# Side-chain replacements in a nanobody against a 2OG-Fe(II) oxygenase

The target was a 2OG-Fe(II) oxygenase, from a family of enzymes that use iron and 2-oxoglutarate to oxidize their substrates. The site comprised two helical stretches and their adjoining loops.

Target sequence, possibly a single domain: MNPVIIDGFLKHDEFKKLQTYMMSPDFQWRFMPVISHINEKGNKFQFVHLFYQNCKPISPDYSILTPVFRAINMKSLYRIKSNLLTRTPEIVENDFHYDVSDFTPEQAKHWTTSILYINSNNGYTKFETGEKIESVENRLITFSANLRHTGASCSDERSRVVINFNYFT

Starting nanobody (VHH): EVQLVESGGGVVQPGGSLRLSCAASGSISSRRIMAWYRQAPGKQRELVALIAGSSYTYSADSVKGRFTISRVNAKDTVYLQMNSLRPEDTALYYCYMEEFLTLPGKDYWGQGTLVTVSS

The two are predicted to dock like this:
Amino acid sequence: MNPVIIDGFLKHDEFKKLQTYMMSPDFQWRFMPVISHINEKGNKFQFVHLFYQNCKPISPDYSILTPVFRAINMKSLYRIKSNLLTRTPEIVENDFHYDVSDFTPEQAKHWTTSILYINSNNGYTKFETGEKIESVENRLITFSANLRHTGASCSDERSRVVINFNYFT
Amino acid sequence: EVQLVESGGGVVQPGGSLRLSCAASGSISSRRIMAWYRQAPGKQRELVALIAGSSYTYSADSVKGRFTISRVNAKDTVYLQMNSLRPEDTALYYCYMEEFLTLPGKDYWGQGTLVTVSS
Repeated sequence: MNPVIIDGFLKHDEFKKLQTYMMSPDFQWRFMPVISHINEKGNKFQFVHLFYQNCKPISPDYSILTPVFRAINMKSLYRIKSNLLTRTPEIVENDFHYDVSDFTPEQAKHWTTSILYINSNNGYTKFETGEKIESVENRLITFSANLRHTGASCSDERSRVVINFNYFT
Repeated sequence: EVQLVESGGGVVQPGGSLRLSCAASGSISSRRIMAWYRQAPGKQRELVALIAGSSYTYSADSVKGRFTISRVNAKDTVYLQMNSLRPEDTALYYCYMEEFLTLPGKDYWGQGTLVTVSS
């Protein structure tokens, strides 16, 4: 199943407010010494900001996501997490994964994953089927959570930033 | 409830400069997004410049290099420095502030200040 791609997802001014704040020094990122799993090779790391988990908002910045909630009818939220991958000299693909590792494949097929790209860069999302989705600002992609995928770092910007939404519709 | 009062608008010749001020009735130190919008006659309101957090900014392409947004928390005031003004900059300019420490977040608009650039 191919992801659904929407470019220009948010209204321009709403997207610029979200982007500018998330890319500012005041937006808080937490260092994570793993990307996909604890046994991955290469000493990989990322930075995360957790907006929603355990059936509640966790971030004081949660309401910045209001334009997304107006545009997507998310009946039940599981997790909202933003990820920052720092620039690497060459693009680095990470291990394929499911976003919700607690679910069996049967459970996962009932969940929806959306990724909102915050900045344009030469990194990408790659699906197990081989498809690559370029990082284009204000692009939303939507796919079933049972589809394995990975992120790739960028080499042409300081970072690659996305917001990952896991929900029921 | 926070009130926003713009000032500094007026009539100016092309190539001139103006500085708009937006005074808030309460502390702006917790405001994470502050912006200036403008609306020209017969057009939709558009984002001109925004400041996120303390100092990180964005400006629309039409004003980039000419307009600068800034904030001074001690004065609870946001500024828009407008240089090299052009007739197409003629508009009603609105101050905007967003607070999202609450759920849901709140946004605030001023009443606007008129800038006229005579040709």

All structures and binding effects here were computed, and none was measured. Numbering runs sequentially along each chain and follows no antibody scheme.

Initially, the nanobody's CDR2 and framework lay along target residues His12 to Asp26, while CDR1 and CDR3 bridged that stretch and target Pro60 to Ile64. Each mutant was built from and compared with the incumbent, the best design so far.

## p.Tyr96Val

Tyr96 in CDR3 lay against target Lys17 and hydrogen-bonded to it. With valine, predicted affinity decreased, so tyrosine stayed. Val96 made no lasting target contact, probably because it is short and lacks a hydroxyl.

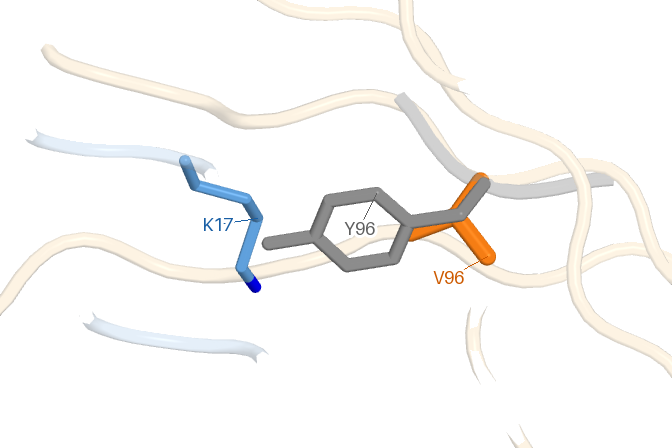
The p.Tyr96Val replacement near target Lys17, with the old side chain gray, the new one orange and target residues blue. Only one of the repeated predictions is pictured each time, with dashes for its possible hydrogen bonds; only those that persist from model to model count as bonds in the text.

## p.Arg32Gln

Arg32 in CDR1 formed a salt bridge with target Asp61 and hydrogen bonds to Tyr21 and the Pro60 backbone. Glutamine left predicted affinity about the same and was not adopted. It only grazed Tyr21, but binder Arg31 took up contacts with Pro60 and Asp61, which may have compensated.

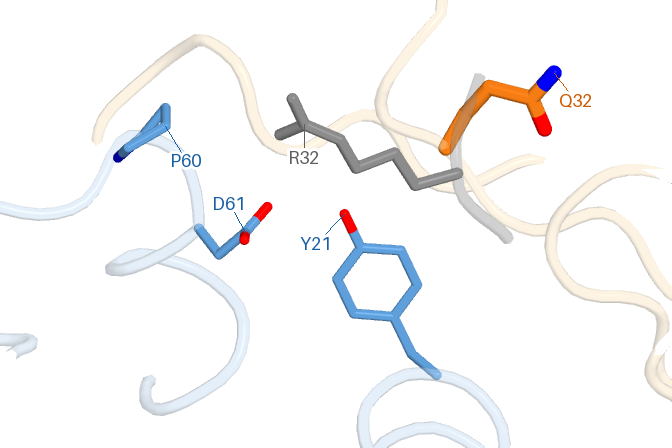
The p.Arg32Gln replacement with target Tyr21, Pro60 and Asp61.

## p.Tyr56Ser

Tyr56 in CDR2 rested against target Thr20, Met23, Ser24 and Pro25. The serine mutant was predicted to bind more tightly and became the incumbent. Ser56 touched only Ser24, while binder Ser54 gained a hydrogen bond to target Asp26. Removing the bulky ring may have let the two loops settle together.

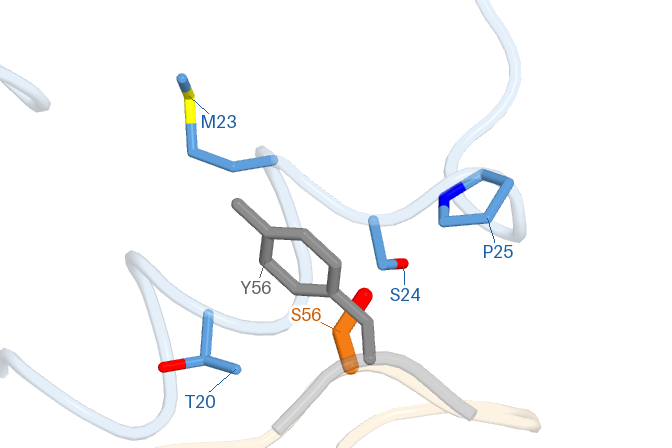
The p.Tyr56Ser replacement with target Thr20, Met23, Ser24 and Pro25.

## p.Leu101Gly + p.Gly105Ser

In CDR3, Leu101 contacted target Pro60, and Gly105 skimmed target Ser63. The calculation favored the pair, and both were carried forward. The Gly101 backbone hydrogen-bonded to Ser63, while Ser105 touched Ser63 and bonded through its backbone to target Thr66. Binder Leu103 also reached target Thr66 and Phe69. The loop apparently fitted the helix better, though neither replacement could be credited alone.

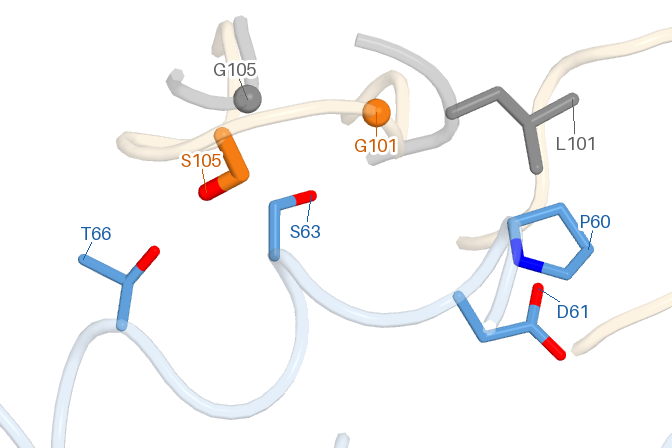
The p.Leu101Gly + p.Gly105Ser replacements with target Pro60, Asp61, Ser63 and Thr66.

## p.Ile33Pro

Ile33 in CDR1 leaned on target Lys17. Proline was strongly disfavored by the calculation and discarded. Pro33 met target Tyr21 instead, binder Arg32 stopped resting on that ring, and binder Ser54 lost its hydrogen bonds to target Asp26. Proline's constrained backbone may have disturbed both binder loops.

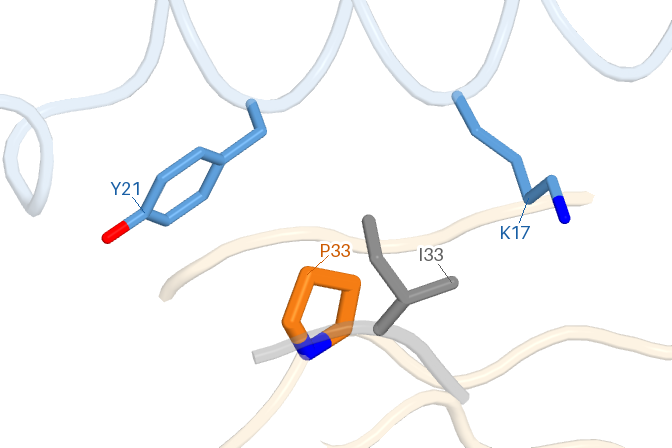
The p.Ile33Pro replacement with target Lys17 and Tyr21.

## p.Ser54Pro + p.Phe100Met

Ser54 in CDR2 hydrogen-bonded to target Asp26, and Phe100 in CDR3 nestled among target Tyr21, Asp61 and Ile64. Predicted binding was essentially unchanged, so the incumbent stood. Pro54 met target Pro25, and Met100 retained Tyr21 and Ile64. Binder Arg31 gained a salt bridge to Asp61, while binder Ser105 lost its contacts, so gains and losses may have cancelled.

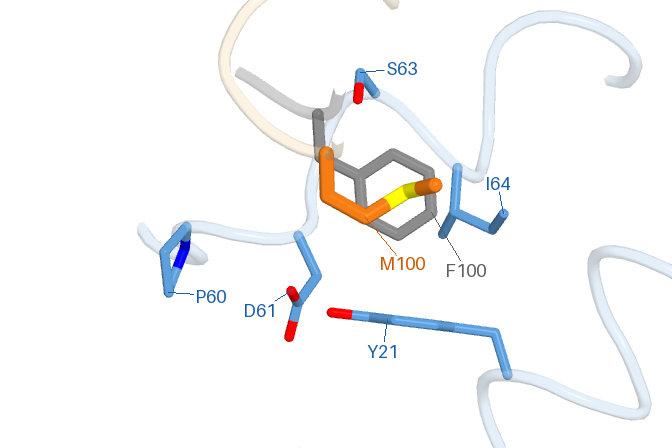
The p.Phe100Met replacement with target Tyr21, Pro60, Asp61, Ser63 and Ile64.

## p.Leu103Tyr + p.Lys106Thr

In CDR3, Leu103 touched target Tyr62, Ser63, Thr66 and Phe69, whereas Lys106 had no consistent partner. Predicted affinity increased, making this mutant the incumbent. Tyr103 kept those neighbors and added a backbone hydrogen bond to Ser63, although binder Gly101 lost its own bonds there. Binder Arg31 engaged target Pro60 and Asp61. A ring plausibly suited this partly aromatic patch, but Thr106, though without a regular contact, could have contributed indirectly.

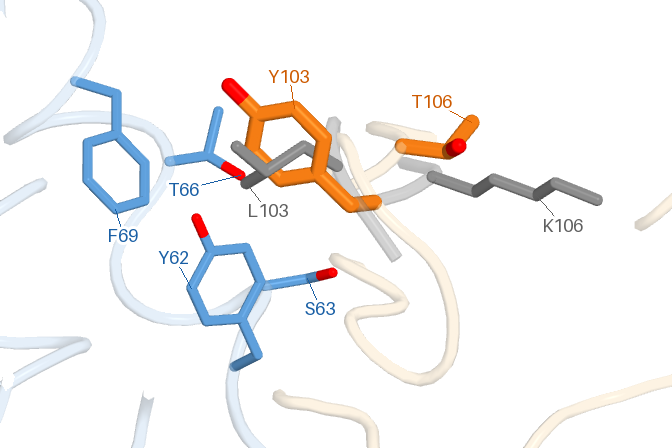
The p.Leu103Tyr + p.Lys106Thr replacements with target Tyr62, Ser63, Thr66 and Phe69.

## p.Phe100Tyr + p.Thr102Ile

Binder Phe100 contacted target Tyr21, Asp61, Ser63 and Ile64, and the backbone of nearby Thr102 bonded to Ser63. This mutant was expected to be a weaker binder and was dropped. Tyr100 kept only Tyr21 and Ile64, Ile102 touched target Pro57, and binder Tyr103 lost hold of Ser63. Disruption around Ser63 may explain the result, despite a regained bond from binder Gly101, and either replacement could be responsible.

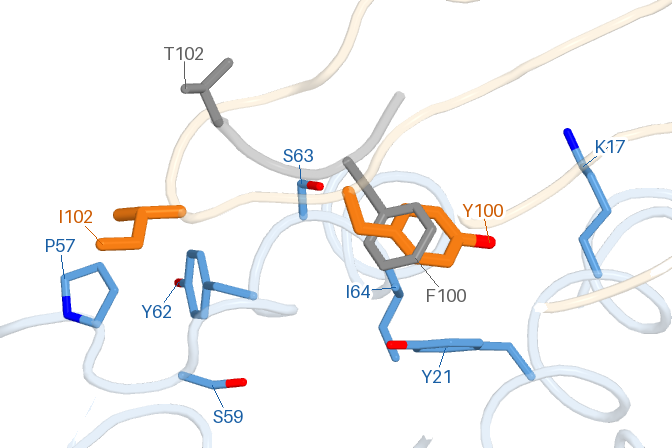
The p.Phe100Tyr + p.Thr102Ile replacements with target residues including Tyr21, Pro57, Ser63 and Ile64.

## p.Leu50Phe + p.Gly53Asn

In CDR2, Leu50 sat against target Lys16, Lys17 and Thr20, while Gly53 brushed target Tyr21 and Asp26. Predicted affinity decreased sharply, and neither replacement was kept. Phe50 had the same partners, and the Asn53 backbone bonded to Asp26. However, binder Ala52 lost Thr20 and Tyr21, and binder Tyr37 no longer pressed against target Asp13. Added bulk at either position may have pushed the surfaces apart.

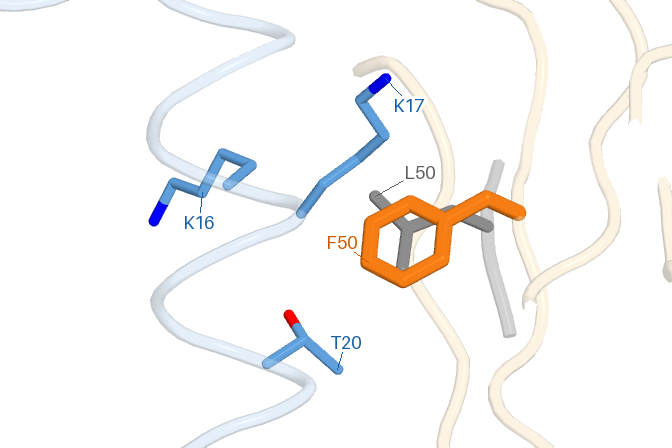
The p.Leu50Phe replacement with target Lys16, Lys17 and Thr20.

## p.Tyr103Ile

Binder Tyr103 covered target Tyr62, Ser63, Thr66 and Phe69. The isoleucine mutant was predicted to bind more weakly, so tyrosine remained. Ile103 lost the Thr66 contact and the backbone bond to Ser63, suggesting that a shorter, branched side chain fitted this patch less well.

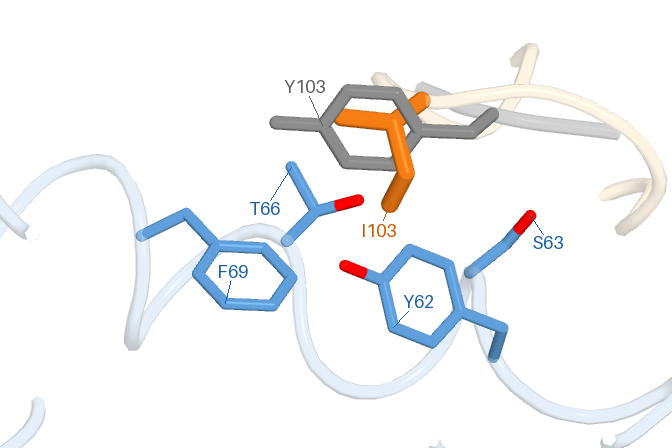
The p.Tyr103Ile replacement with target Tyr62, Ser63, Thr66 and Phe69.

## p.Leu50Gln

Binder Leu50, lying against target Lys16, Lys17 and Thr20, was next changed alone. The calculation heavily disfavored glutamine, and leucine stayed. The nanobody could not be placed reliably, so there were no new contacts to interpret. A polar amide may be a poor match for the lysines' hydrocarbon stems and threonine's methyl group.

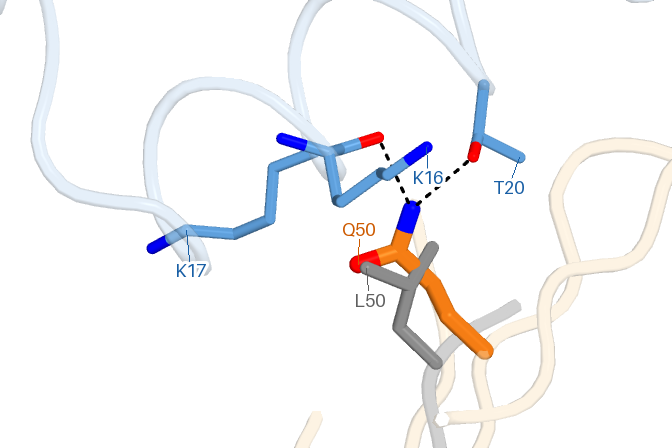
The p.Leu50Gln replacement with target Lys16, Lys17 and Thr20.

## p.Ala52Ile + p.Ser105Thr

Ala52 in CDR2 touched target Thr20 and Tyr21, and Ser105 in CDR3 hydrogen-bonded to target Thr66. Weaker binding was predicted, leaving the incumbent in place. Ile52 kept alanine's partners, but Thr105 traded the Thr66 bonds for contact with target Ser63. Binder Ser54 and Thr102 also lost backbone bonds to the target. Either larger side chain might have displaced its neighbors.

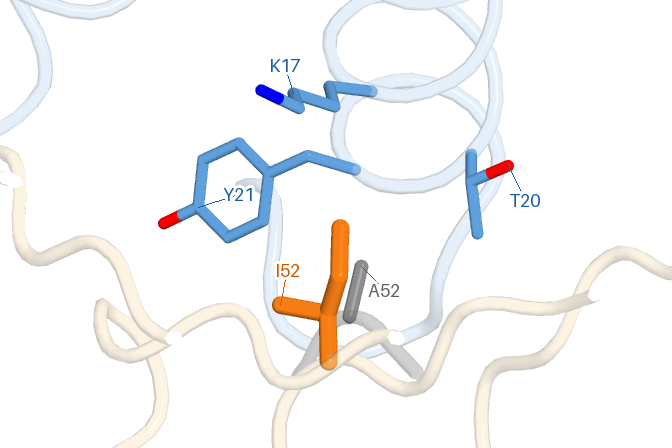
The p.Ala52Ile replacement with target Lys17, Thr20 and Tyr21.

## p.Ser54Leu

Binder Ser54 now bonded to target Asp26 only through its backbone. Leucine made little difference to predicted affinity and was not retained. Leu54 scarcely reached Asp26, suggesting that this hydrogen bond contributed little.

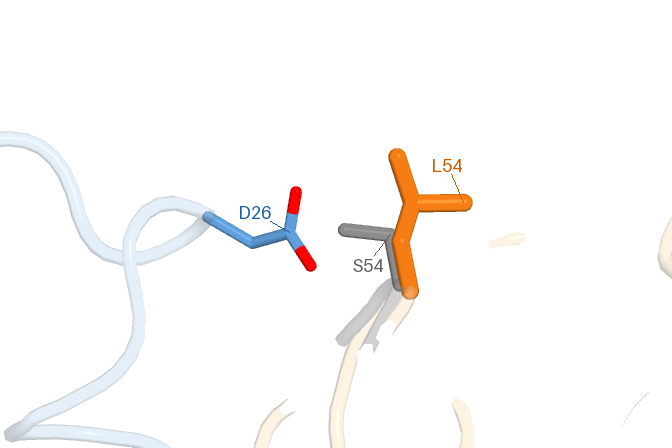
The p.Ser54Leu replacement with target Asp26.

## p.Ser54Glu + p.Tyr103Leu

Binder Ser54 bonded to target Asp26, while binder Tyr103 spanned target Tyr62, Ser63, Thr66 and Phe69. The double mutant was expected to be a much weaker binder and was set aside. Glu54 hardly met Asp26, Leu103 retained only Ser63, and binder Arg31 lost target Pro60 and Asp61. Repulsion between Glu54 and Asp26, loss of the ring, or both may have shifted the nanobody.

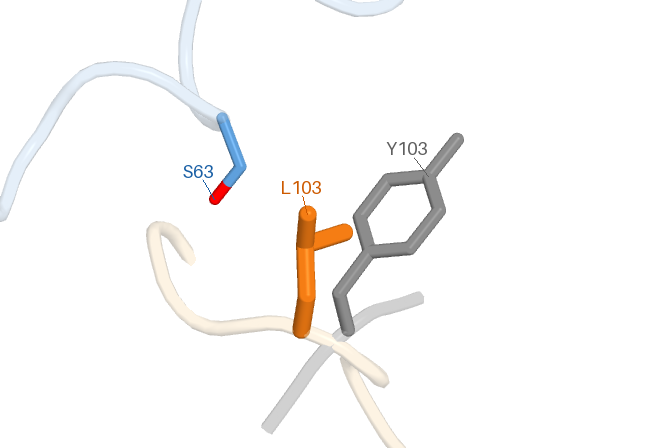
The p.Tyr103Leu replacement near target Ser63, with the old binder superimposed on the new pose.

## p.Gly101Pro

Gly101 in CDR3 made only glancing contact with target Pro60. Proline lowered predicted affinity, so glycine was kept. Pro101 found no stable partner, binder Arg31 lost its hydrogen bond to Pro60, and binder Phe100 no longer rested on target Asp61 and Ser63, though its backbone bonded to the latter. The loop may need a shape that glycine adopts more easily.

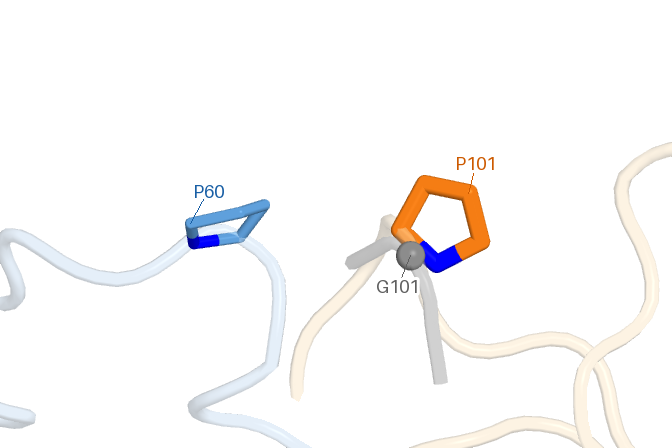
The p.Gly101Pro replacement with target Pro60.

## The final design

The best design carried p.Tyr56Ser + p.Leu101Gly + p.Leu103Tyr + p.Gly105Ser + p.Lys106Thr. It was predicted to bind far more tightly than the starting nanobody, and its interface was modelled with confidence.

Final sequence: EVQLVESGGGVVQPGGSLRLSCAASGSISSRRIMAWYRQAPGKQRELVALIAGSSSTYSADSVKGRFTISRVNAKDTVYLQMNSLRPEDTALYYCYMEEFGTYPSTDYWGQGTLVTVSS

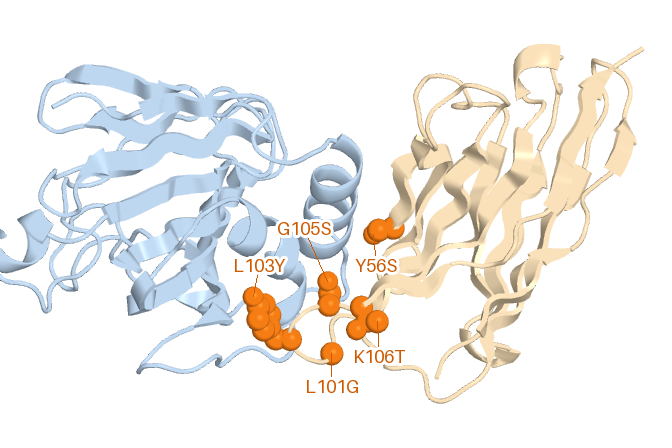
The final complex, with the target pale blue, the binder pale orange and side chains that differ from the start as orange spheres.

## What this target wants from a binder

Along the target's first helical stretch, the predictions favored a medium-sized hydrophobic residue, leucine, at binder position 50, with Ile33 and Tyr96 meeting target Lys17. Binder Glu98 formed a salt bridge to that lysine, and binder Tyr37 and Tyr58 hydrogen-bonded to target Asp13 and His12, respectively, though these three positions were never varied.

Along the second stretch, the predictions favored a CDR3 with aromatic Tyr103, hydrophobic Phe100, flexible Gly101 and small, polar Ser105, making backbone hydrogen bonds to target Ser63 and Thr66. Much of that evidence came from paired replacements. A CDR1 arginine complemented target Asp61. In CDR2, serine was preferred to tyrosine at position 56, while position 54 tolerated the uncharged alternatives tried.

The calculations argued against proline at binder position 33 or 101, glutamine at 50, valine at 96 and isoleucine at 103. With less certainty, since they were tested only in pairs, extra bulk at 50, 52 or 53, an acidic residue at 54, and Tyr100, Ile102 or Thr105 were also disfavored.